# Mutating a minibinder against a biotin-requiring enzyme

Target, a biotin-requiring enzyme from Eubacteriales (possibly one domain of it): MKKYRISLNGKTYEVEVEEINEVNDKVEAKEPSKTVEKVTPITQKKTSSQGEDVKAPMPGNIISINVNEGDNVKSGEVLLILEAMKMENEIVAPVDGKISSINISKGASVAAGDVLITIS

Starting binder, 80 residues: SSAEEARLRRLARRLVRRLERETRGMGAIAAAAPMIPAMMRMRAYDEDEGRPLSEGEMRVLRRAMMREIQFAYHRRLRQQ

Structure prediction before any mutation:
Amino acid sequence: MKKYRISLNGKTYEVEVEEINEVNDKVEAKEPSKTVEKVTPITQKKTSSQGEDVKAPMPGNIISINVNEGDNVKSGEVLLILEAMKMENEIVAPVDGKISSINISKGASVAAGDVLITIS
Amino acid sequence: SSAEEARLRRLARRLVRRLERETRGMGAIAAAAPMIPAMMRMRAYDEDEGRPLSEGEMRVLRRAMMREIQFAYHRRLRQQ
Repeated sequence: MKKYRISLNGKTYEVEVEEINEVNDKVEAKEPSKTVEKVTPITQKKTSSQGEDVKAPMPGNIISINVNEGDNVKSGEVLLILEAMKMENEIVAPVDGKISSINISKGASVAAGDVLITIS
Repeated sequence: SSAEEARLRRLARRLVRRLERETRGMGAIAAAAPMIPAMMRMRAYDEDEGRPLSEGEMRVLRRAMMREIQFAYHRRLRQQ
């Protein structure tokens, strides 16, 4: 375990993370998964036909938009760059899907909570 | 290296999960708003090596934290 000390807003956190070498082959020191099966899908009907809104987490300016309407994206893929607090912040897709609308343009100013992109 | 980046991504995930627990009961925007300024002022030390993280390591950590903050925000929205 590798130990870090993090100072955030005057509070201190001690965090341990696993040390995994990249040359770590699949030496099965632990049980593999018989993992993963999807739990049975819940048959609840969820007809929210609207897509997922990607909202600005903070105010800032749009530096670039890295996707187009109709593009398929994966969770974690960079959609746009938002400049805030003198940092370039990558805004990423929260889910897999298709870009159904882009609600802002390069150079625009946005506020926290503004819908930037809709994914369906 | 990619192993170091993966470790920093795990660190980011654990930090954000702790911050999520501290903001329990807040709306998604209200919970995310303080995390971002805190991340900008964050300092990090590697206790096993006894040194602060380098500028490159801090860049990776902040980038990973920003990503995790966005996922945490979305999780809170989905809890309806």

The site had two main parts. On the target's N-terminal strands, the binder's first helix covered Tyr4, Ile6, Tyr13, Val15 and Val17, while its short strand paired with the backbone from Lys3 to Ser7. Further along the target, the binder's second helix met Met58, Met85 and Met87, and its third reached Glu52, Lys55 and the stretch from Glu90 to Pro94.

All structures here were predicted, and every binding outcome was computed from them rather than measured. Each trial was compared with the working design, the best one up to that point.

## Ala44Tyr, Glu47Lys and Leu53Phe

Together, Ala44Tyr, Glu47Lys and Leu53Phe were a large predicted loss for binding. The variant could not be placed reliably on the target. Glu47, in a binder loop, had formed a salt bridge with target Arg5, which lysine would be expected to repel. The other mutations added bulk near target Ile6 and Tyr4, so the cause remained open.

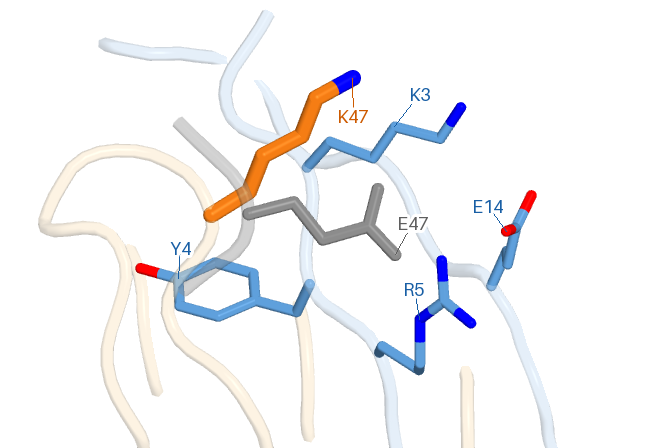
Glu47Lys, laid onto the earlier pose by target Lys3, Tyr4, Arg5 and Glu14, with the old side chain gray, the new one orange and target residues blue. These views use one predicted model apiece and draw its polar contacts as dashes; the text follows the consensus of the predictions, so the two can differ.

## Gly56Ala

Gly56Ala seemed to leave predicted affinity intact and was not kept. Alanine usually suits a helix better than glycine, but neither made steady contact with the target from this third-helix position.

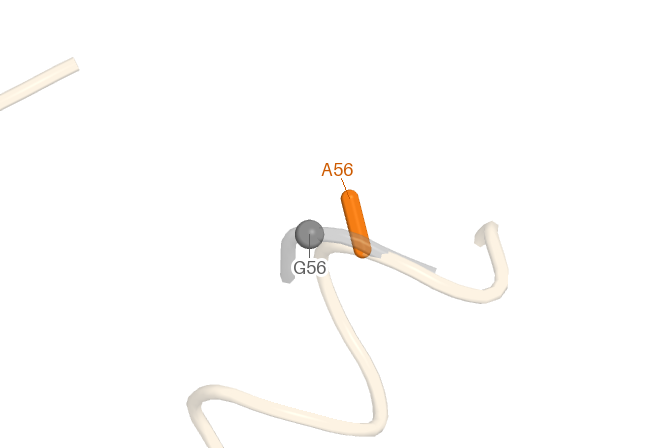
Gly56Ala, with no target residue close enough to draw.

## Arg78Leu

The calculation placed Arg78Leu below the working design. Arg78, late in the third helix, had formed a salt bridge with target Glu52. Leucine still lay against that glutamate but could not pair with its charge, which probably explained the drop.

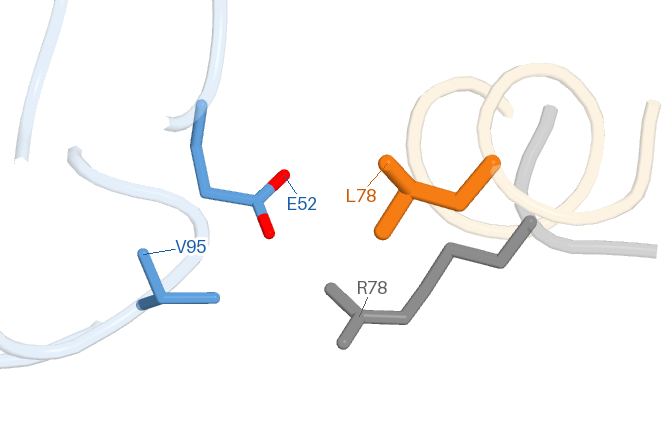
Arg78Leu beside target Glu52 and Val95.

## Arg7Ala

Arg7Ala likely disfavored complex formation in the model. From the first helix, Arg7 had rested on target Lys2, Tyr4 and Val17. With alanine the pose shifted, and binder Leu11 left target Tyr4 for Leu8 and Tyr13. The long side chain may have helped hold this helix in place.

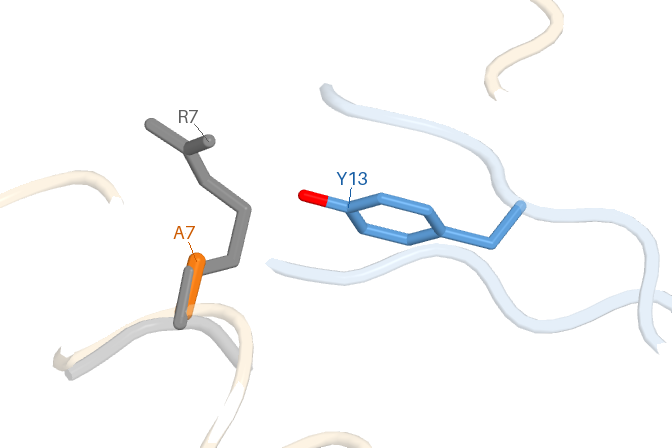
Arg7Ala near target Tyr13, with the old binder laid onto the new pose.

## Arg43Leu, Arg62Ser and Gln70Arg

The variant with Arg43Leu, Arg62Ser and Gln70Arg was predicted to bind far less avidly than the working design. No dependable pose emerged. Binder Arg43 had paired backbones with target Ser7, and Arg62 had made no steady contact. Gln70 had hydrogen-bonded to the backbone of target Glu90 and Val92, a fit arginine might spoil, though that mutation was not tested alone.

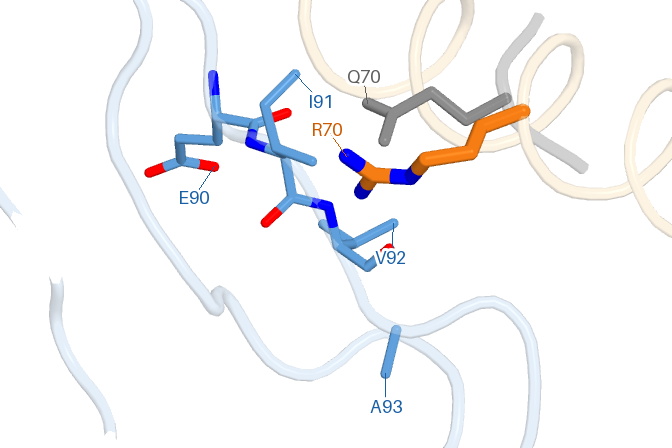
Gln70Arg, laid onto the earlier pose by target Glu90, Ile91, Val92 and Ala93.

## Leu11Met, Ala44Gly and Arg78Asn

Leu11Met, Ala44Gly and Arg78Asn were jointly a predicted loss for binding. Binder Met11 kept leucine's contacts with target Tyr4, Ile6 and Val15 and added Val17. However, glycine tends to weaken a strand, and Asn78 only grazed target Glu52. Losing that salt bridge may have contributed, as with Arg78Leu.

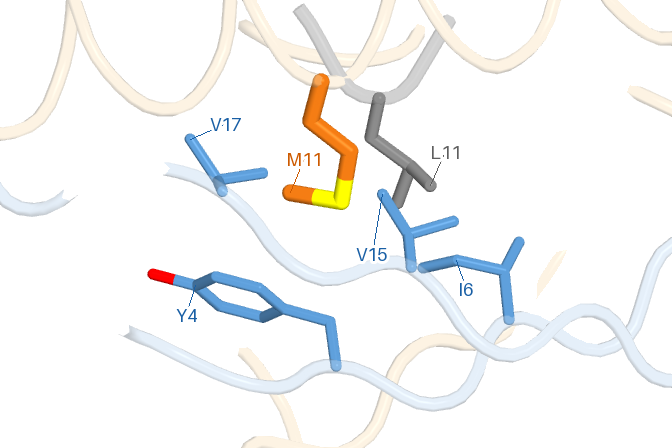
Leu11Met among target Tyr4, Ile6, Val15 and Val17.

## Leu11Tyr, Ala44Trp and Arg67Asn

Leu11Tyr, Ala44Trp and Arg67Asn seemed to diminish predicted affinity sharply. The model found no convincing complex. Two large rings may have crowded the patch around target Ile6, but the variant also replaced binder Arg67, which had hydrogen-bonded to the backbone of target Gly76.

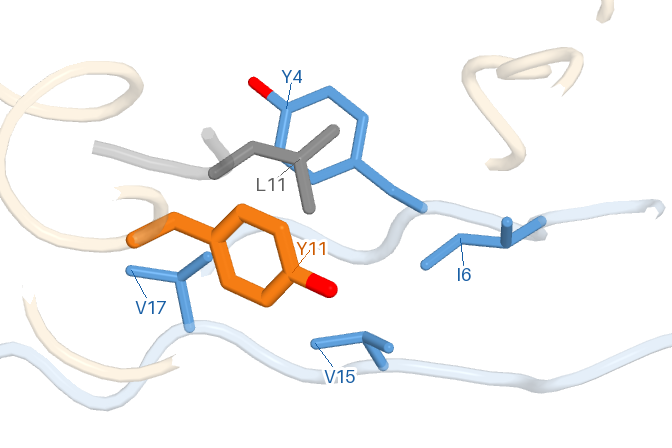
Leu11Tyr with target Tyr4, Ile6, Val15 and Val17.

## Val60Leu

The computed ranking put Val60Leu level with the working design, which remained the starting sequence. Neither side chain at this third-helix position touched the target consistently, so the extra carbon apparently had little to offer.

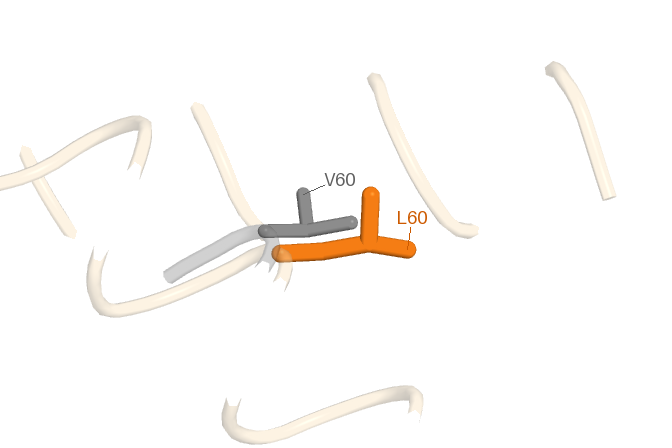
Val60Leu, with no target residue near enough to show.

## Arg18Ile, Ala44Val and Asp48Asn

Arg18Ile, Ala44Val and Asp48Asn likely favored complex formation in the model, and all three entered the working design. In the first helix, Ile18 traded arginine's hydrogen bond to the backbone of target Glu14 for packing against Tyr13. Binder Val44, whose branched side chain suits a strand, settled on target Tyr4 and Ile6, where alanine had made only glancing contact. In the following loop, Asn48 kept the bond to target Lys3's backbone and added contact with Lys2. Better nonpolar packing was a plausible reason, but no single mutation could be credited.

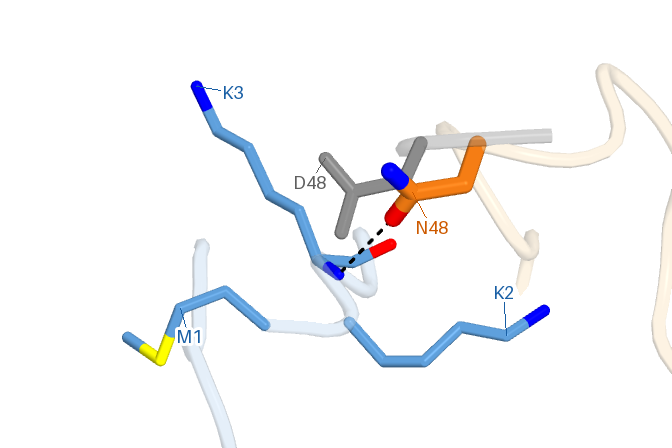
Asp48Asn beside target Met1, Lys2 and Lys3.

## Ile36Leu

The Ile36Leu variant was expected to bind about as well as the working design and was set aside. In the second helix, leucine lost touch with target Pro57 but retained Met58 and Met85, whose flexible side chains presumably accommodated either shape.

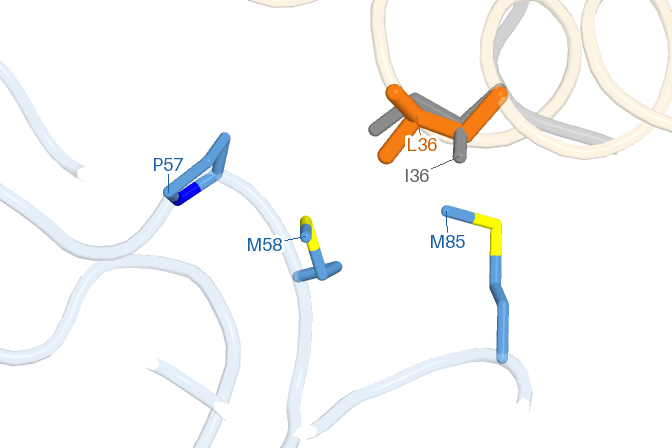
Ile36Leu with target Pro57, Met58 and Met85.

## Met40Glu

Met40Glu was a computed loss for binding. Both side chains reached from the second helix to target Met87. Glutamate, however, brought a charge against a nonpolar partner, probably shedding water without gaining a salt bridge in return.

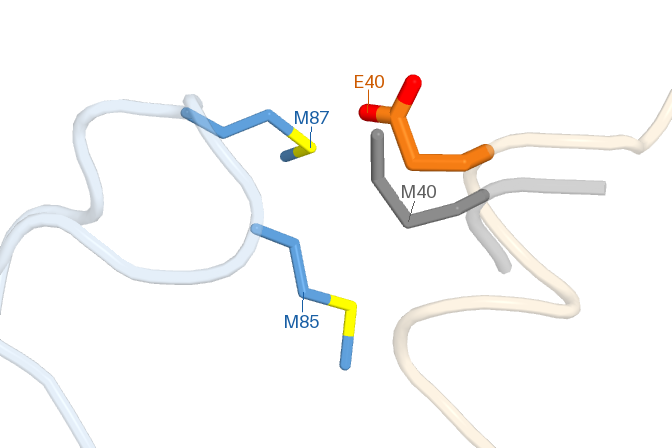
Met40Glu near target Met85 and Met87.

## Ile18Val

Ile18Val seemed to leave modelled affinity unchanged, so isoleucine stayed. The smaller valine still lay against target Tyr13, suggesting that either branched, nonpolar residue could cover the ring.

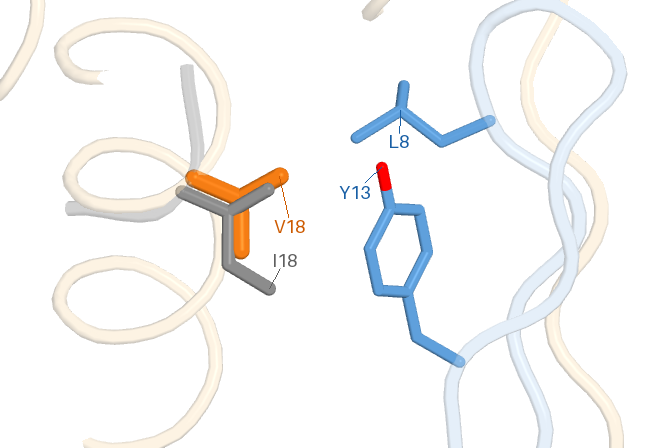
Ile18Val beside target Leu8 and Tyr13.

## Ala32Val

The prediction ranked Ala32Val above the working design, and it was carried forward. Both residues only brushed target Pro57 from the second helix, so the contacts did not explain the gain.

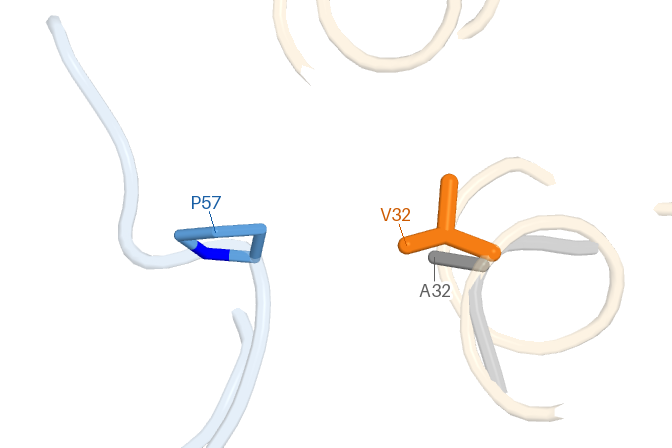
Ala32Val near target Pro57, with the old binder laid onto the new pose.

## Arg7Ala with Ile18, Val32, Val44 and Asn48

Arg7Ala likely favored complex formation in this model and joined the working design. Arginine had formed a salt bridge with target Glu19 but also sat near the like charge of Lys2. Alanine touched both without that repulsion, while binder Leu8 gained contact with target Tyr4 and Leu11 regained Ile6.

The same mutation had fared worse in the starting design. Perhaps the intervening mutations now held the pose without arginine's help, letting the helix settle closer.

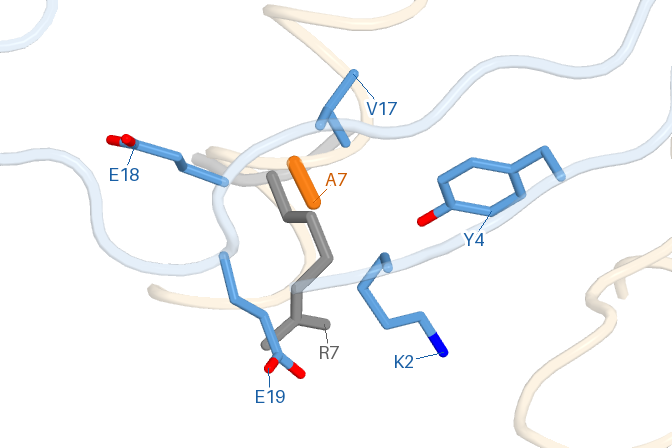
Arg7Ala among target Lys2, Tyr4, Val17, Glu18 and Glu19.

## Glu49Ala

The Glu49Ala variant was predicted to bind about as avidly as the working design and was not adopted. This loop glutamate had already lost its salt bridge with target Lys2 when Arg7Ala was introduced, so alanine probably gave up little.

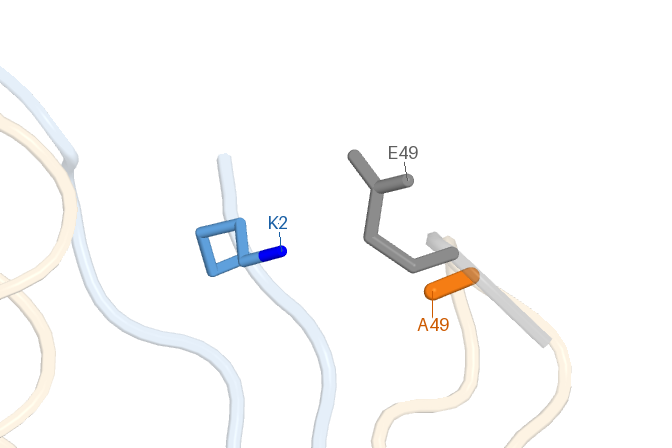
Glu49Ala near target Lys2.

## Leu15Tyr

Leu15Tyr was a predicted loss for binding. Tyrosine kept leucine's contact with target Ile6 and added Tyr13. Along the same first helix, however, Leu11 lost target Ile6, and Ala7 lost Lys2 and Glu19. The larger ring may have displaced its neighbors.

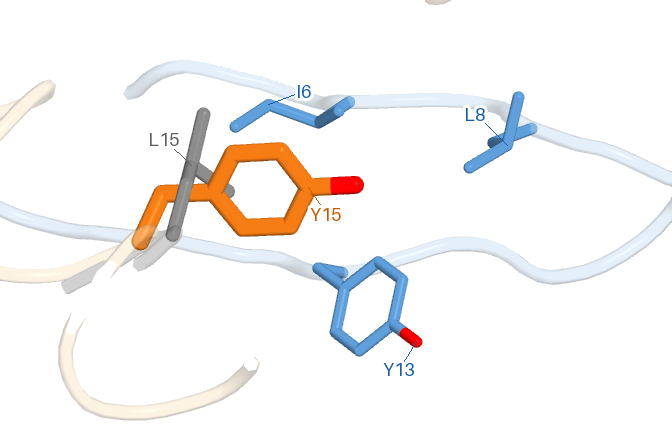
Leu15Tyr among target Ile6, Leu8 and Tyr13.

## The resulting design

The best design carried Arg7Ala, Arg18Ile, Ala32Val, Ala44Val and Asp48Asn. It had a confidently modelled interface and was predicted to bind far better than the start.

Final sequence: SSAEEAALRRLARRLVRILERETRGMGAIAAVAPMIPAMMRMRVYDENEGRPLSEGEMRVLRRAMMREIQFAYHRRLRQQ

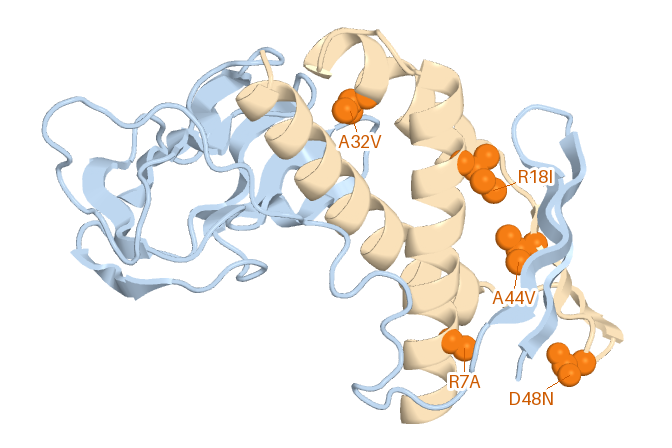
The final complex, with the target pale blue, the binder pale orange and the mutated side chains as orange spheres.

## What this target wants

The predictions favored medium-sized, nonpolar side chains over target Tyr4, Ile6, Tyr13 and Val15: binder Leu11, Leu15, Val44, and isoleucine or valine at 18. The target's methionines likewise suited isoleucine or leucine at binder position 36 and methionine at 40. Valine at 32 was preferred, as was alanine at 7, though only once other mutations were present.

The favored designs kept the strand pairing through binder Arg43, Tyr45 and Glu47, along with Gln70's bonds to the target backbone. They also kept salt bridges from binder Asp46, Glu47 and Arg78 to target Lys2, Arg5 and Glu52, respectively, although only Arg78 was tested alone.

The predictions argued against glutamate at binder position 40, tyrosine at 15 and loss of the charge at 78. Aromatic residues at 11, 44 or 53, lysine at 47 and arginine at 70 were also suspect, but appeared only alongside other mutations.